# Reviewing a nanobody against a Micrarchaeota PIN domain protein

The starting design is a 125-residue nanobody (VHH) with no reliably predicted position on its target, a PIN domain-containing protein from a Micrarchaeota archaeon. All structures and binding effects here come from computer modelling, not measurement.

Target sequence: MRKVLLDTNFLLVPYQFKVDIFTQVEELLEQAHAFIVPSGVIRELENLAKGKGKEGAAARFGIKLIRHHNPEKVESSGNVDDWILSYAKETGAIVATNDRKLRVKLKKNNVKVISLLSRSRVGVV

Starting nanobody: QVQLVESGGGLVQAGGSLRLSCAASGRISSNIDMGWFRQAPGKEREFVAAIDGMTGDTYYADSVKGRFTISRDNAKNTVYLQMNSLKPEDTAVYYCAADFVVFGDTVEASDVDYWGQGTQVTVSS

Numbering is sequential along each chain and follows no antibody scheme. Edits are always to the binder, and each round is compared with the running best.

## Round 1: M54->F

M54->F, in CDR2, ranks higher than the start and becomes the running best. The nanobody now takes a defined position, with its F54 against the helical target residues F61, K64, L65 and H68. A rigid ring plausibly suits this patch of aromatic and aliphatic surface better than flexible methionine.

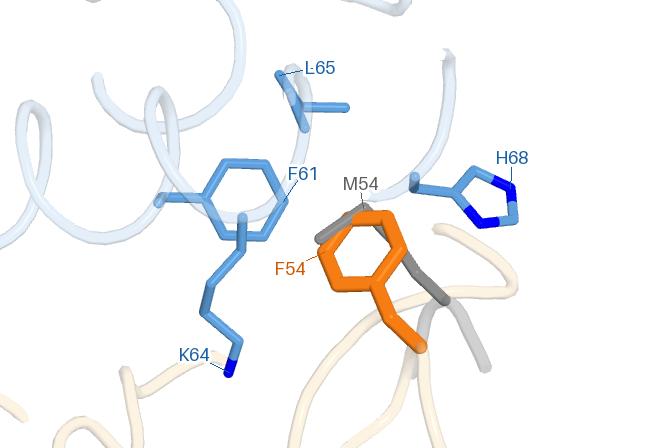
M54->F beside target F61, K64, L65 and H68, with the old side chain gray, the new one orange and target residues blue. These views use one predicted model apiece and draw its polar contacts as dashes; the text goes by what most predictions agree on, which may be fewer bonds.

## Round 2: D99->E and D113->W

Predicted affinity rises with D99->E and D113->W in CDR3, and both are kept. E99 retains the aspartate's salt bridge to target K18. W113 trades salt bridges with target K18 and K54 for packing against those lysines, Y15 and Q16. Binder I32 also gains contact with target Y15 and F61, and binder T106 with R60. Broader packing may outweigh the lost charge pairing, though neither edit is tested alone.

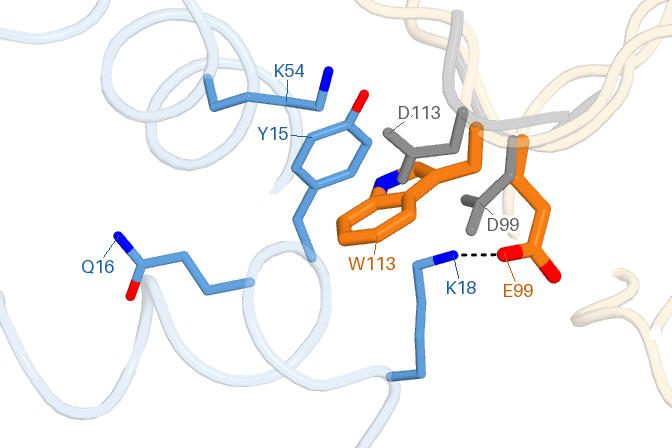
D113->W and D99->E with target Y15, Q16, K18 and K54.

## Round 3: V101->A and E108->D

The CDR3 pair V101->A and E108->D ranks far lower, with no dependable placement, and is discarded. Binder V101 had nestled among target Y15, A57, R60 and F61, whereas E108 only grazed target K52. Lost nonpolar bulk at 101 is a plausible cause, but the edits are not separated.

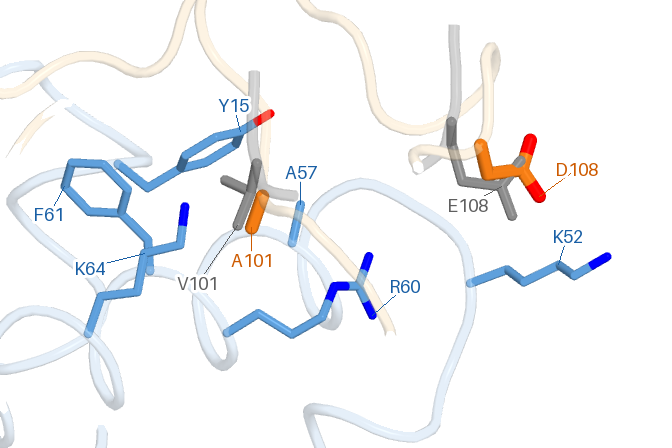
V101->A and E108->D with target Y15, K52, A57, R60, F61 and K64.

## Round 4: D52->N and F54->Y

D52->N with F54->Y in CDR2 is computed to be strongly unfavorable, so the running best stands. The docking becomes uncertain. Asparagine removes the charge that paired binder D52 with target K64, and tyrosine adds a hydroxyl to the ring lying by target F61 and L65. Either could be responsible.

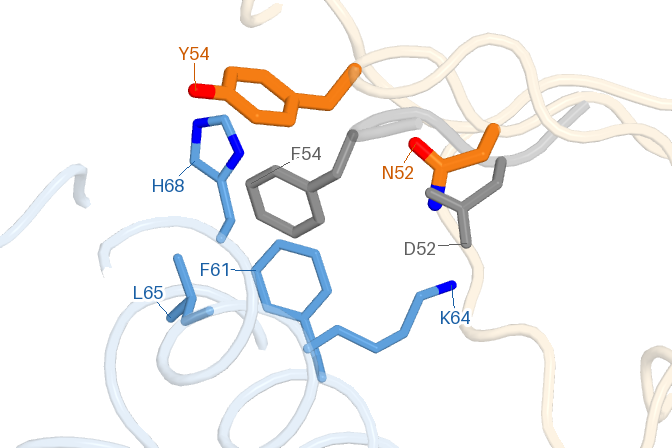
F54->Y and D52->N laid onto the earlier pose, with target F61, K64, L65 and H68.

## Round 5: F103->I and W113->D

With F103->I and W113->D in CDR3, predicted affinity falls sharply and both are dropped. The model cannot settle on an arrangement. Binder F103 had rested on target R60, I63 and K64, and W113 had covered target Y15, Q16, K18 and K54. Losing these broad rings together may remove too much packing.

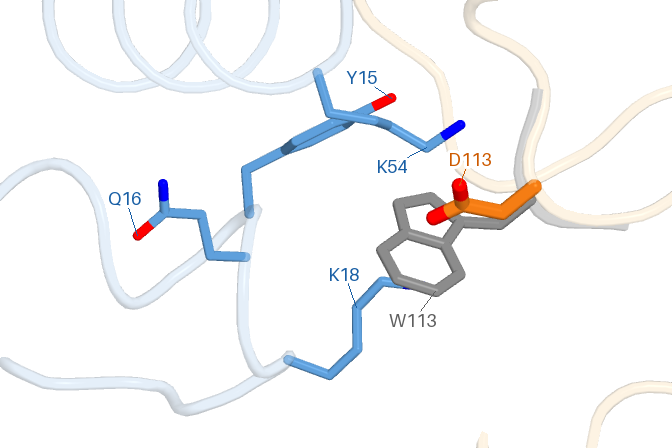
W113->D laid onto the earlier pose, with target Y15, Q16, K18 and K54.

## Round 6: D52->V and F54->W

The variant carrying D52->V and F54->W is predicted to bind far more weakly and is set aside, again without a trustworthy placement. Valine cannot form the salt bridge to target K64, and tryptophan may crowd the helix surface that phenylalanine fits. Their separate effects are unknown.

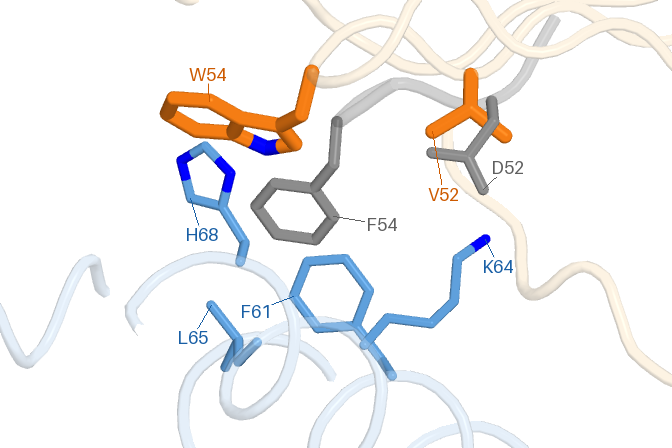
F54->W and D52->V laid onto the earlier pose, with target F61, K64, L65 and H68.

## Round 7: D52->Q and F103->E

D52->Q and F103->E are expected to reduce affinity greatly, and neither is retained. No clear binding mode emerges. Glutamine lacks the charge to pair with target K64. Glutamate might seem suited to target R60 and K64, but it replaces a ring that also covered nonpolar I63, and this combination does not benefit.

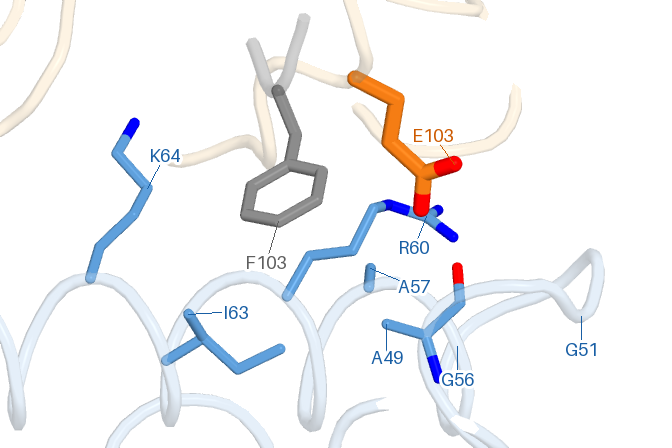
F103->E laid onto the earlier pose, with nearby target residues including R60, I63 and K64.

## Round 8: S29->F and I32->T

In CDR1, S29->F with I32->T is computed to be favorable and gives a new running best. Binder S29 had no lasting contact, while F29 reaches target P14, K18, V19 and F61. T32 keeps the isoleucine's contacts with target Y15 and F61, and binder N31 now meets F61 too. Covering this largely nonpolar patch with a ring is the likelier source of the gain, though it is not isolated.

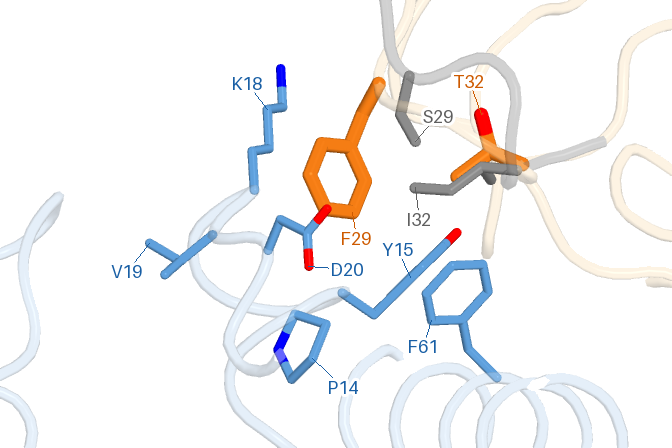
S29->F and I32->T with target P14, Y15, K18, V19, D20 and F61.

## Round 9: D52->N and Y114->Q

Combining D52->N with Y114->Q in CDR3 ranks much lower, and the pair is rejected. The nanobody loses its defined position. Binder Y114 had hydrogen-bonded to target K18 and lain against it, while D52 had paired with target K64. Every variant neutralizing D52 has now fared this way, which implicates the charge, although each carried a second edit.

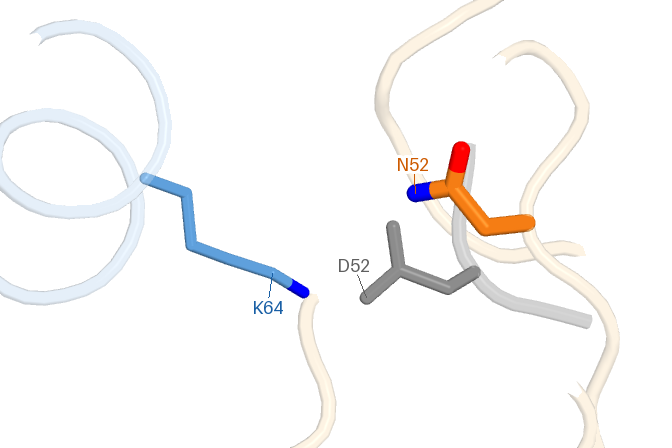
D52->N laid onto the earlier pose, with target K64.

## Round 10: D111->P

D111->P, in CDR3, makes predicted affinity drop steeply and is not kept. Its placement is unreliable. Binder D111 had a backbone hydrogen bond to target Y15, contact with A57 and a salt bridge to R60. Proline removes the charge and restricts the backbone, and either could unseat the loop.

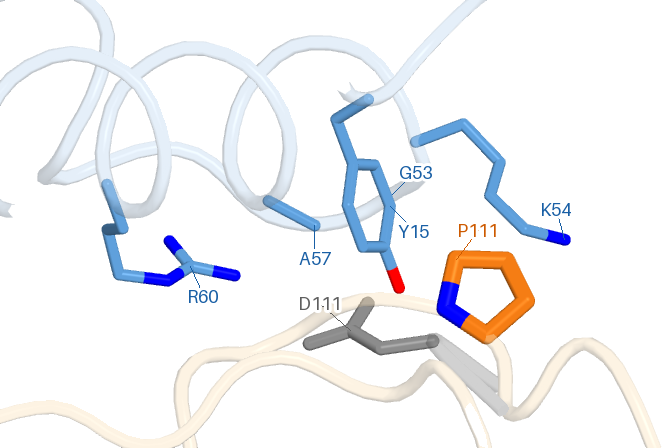
D111->P laid onto the earlier pose, with target Y15, G53, K54, A57 and R60.

## Round 11: Y114->N

The Y114->N design is predicted to bind more tightly and becomes the running best. Asparagine only brushes target K18, giving up the tyrosine's hydrogen bond and packing, so the contacts do not explain the gain. The tyrosine appears dispensable, which adds suspicion to D52->N in round 9.

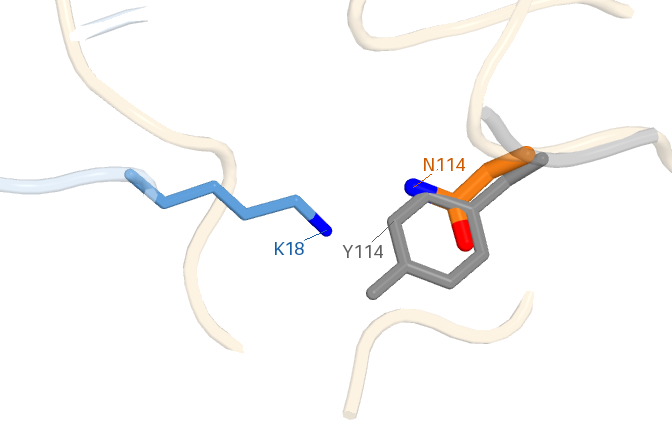
Y114->N beside target K18.

## Round 12: V101->A and T106->A

V101->A together with T106->A in CDR3 ranks lower and is dropped. Binder A101 still touches target F61 but loses Y15 and R60, while A106 stays against R60. Binder W113 picks up target Q16, apparently too little to offset the thinner packing.

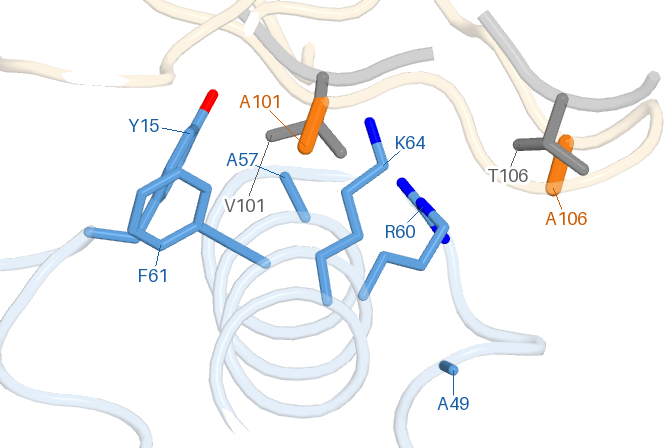
V101->A and T106->A with target Y15, A49, A57, R60, F61 and K64.

## Round 13: T32->S and D111->L

T32->S and D111->L are computed to be very unfavorable, leaving the running best in place. Binder S32 loses target Y15 and scarcely reaches F61, and binder N31 also leaves F61. L111 keeps the backbone hydrogen bond to Y15 but lies against target G53 and K54, without the R60 salt bridge. As with proline, lost charge at 111 may matter, though weakened CDR1 packing could contribute.

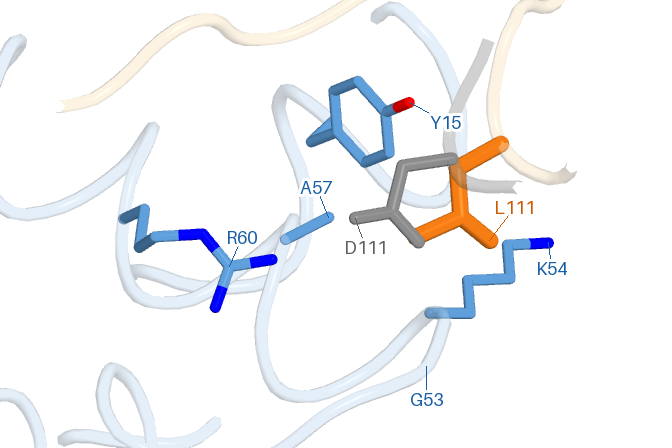
D111->L with target Y15, G53, K54, A57 and R60.

## Round 14: V101->A and F103->L

Predicted affinity is essentially unchanged by V101->A with F103->L, and the running best stays. Binder A101 loses target Y15, keeps R60 and F61, and adds a backbone hydrogen bond to R60. L103 holds target R60 and I63 but gives up K64 and R67. Elsewhere, binder S110 gains a hydrogen bond to the backbone of target G53, and binder F29 loses touch with target D20. The new hydrogen bonds may balance the reduced packing.

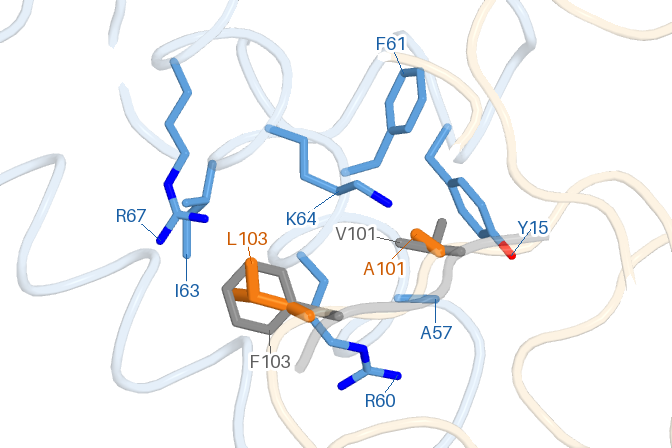
V101->A and F103->L with target Y15, A57, R60, F61, I63, K64 and R67.

## Round 15: V101->A

On its own, V101->A is expected to reduce affinity, so valine stays. Alanine retains target F61 but loses Y15 and R60, although binder W113 gains target Q16. Valine's branch seems to fill this space usefully. By comparison, F103->L appears to have compensated in round 14, perhaps by letting the loop resettle.

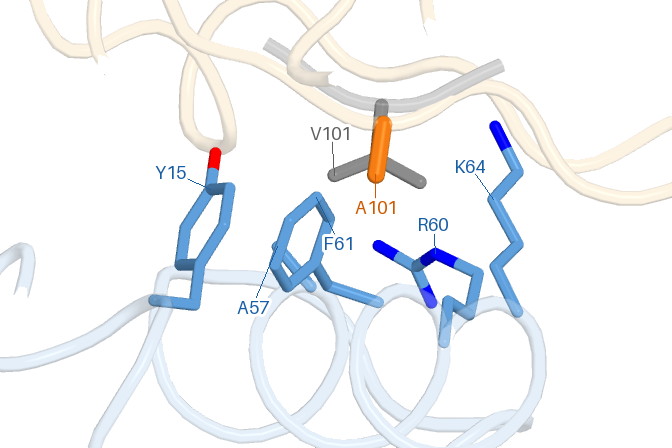
V101->A with target Y15, A57, R60, F61 and K64.

## Round 16: T106->A

T106->A alone ranks lower and is not adopted. Binder 106 no longer holds target R60, and binder F103 loses target R67, while V101 gains target A57 and W113 gains Q16. Because alanine still touched R60 in round 12, threonine's value may lie in positioning the loop as well as in direct contact.

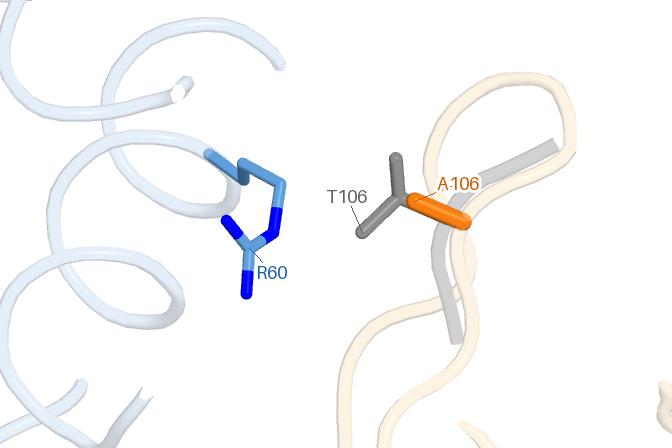
T106->A beside target R60.

## The final design

The overall best comes from round 11 and carries S29->F, I32->T, M54->F, D99->E, D113->W and Y114->N. It ranks far higher than the start, with a confidently predicted interface.

Final nanobody: QVQLVESGGGLVQAGGSLRLSCAASGRIFSNTDMGWFRQAPGKEREFVAAIDGFTGDTYYADSVKGRFTISRDNAKNTVYLQMNSLKPEDTAVYYCAAEFVVFGDTVEASDVWNWGQGTQVTVSS

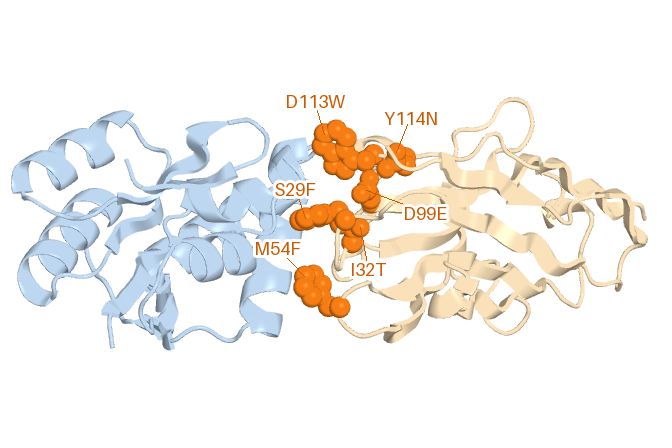
The whole final complex, with the target pale blue, the binder pale orange and side chains that differ from the start as orange spheres.

## What this target wants

The predictions favor nonpolar cover around target Y15 and F61, with acidic partners for nearby lysines and arginine. Binder F54 sits on the helix from F61 to H68, F29 covers the patch around P14 and V19, and W113 spans target Y15, K18 and K54. Between them, the compact, branched binder residues T32 and V101 meet Y15 and F61. Binder T106 and F103 lie along target R60, with leucine at 103 tolerated alongside A101.

The favored charge pairs are binder D33 and D52 with target K64, E99 with K18, and D111 with R60. Backbone hydrogen bonds link binder E99 and D111 to target Y15, and binder V102 to target K64. At binder 114, asparagine is preferred to tyrosine despite making less contact.

The predictions argue against proline at binder 111 and lone alanine substitutions at 101 or 106. With less certainty, since these edits came in pairs, they also discourage neutralizing D52 or D111, enlarging F54, shrinking T32, placing isoleucine or glutamate at 103, and returning 113 to aspartate.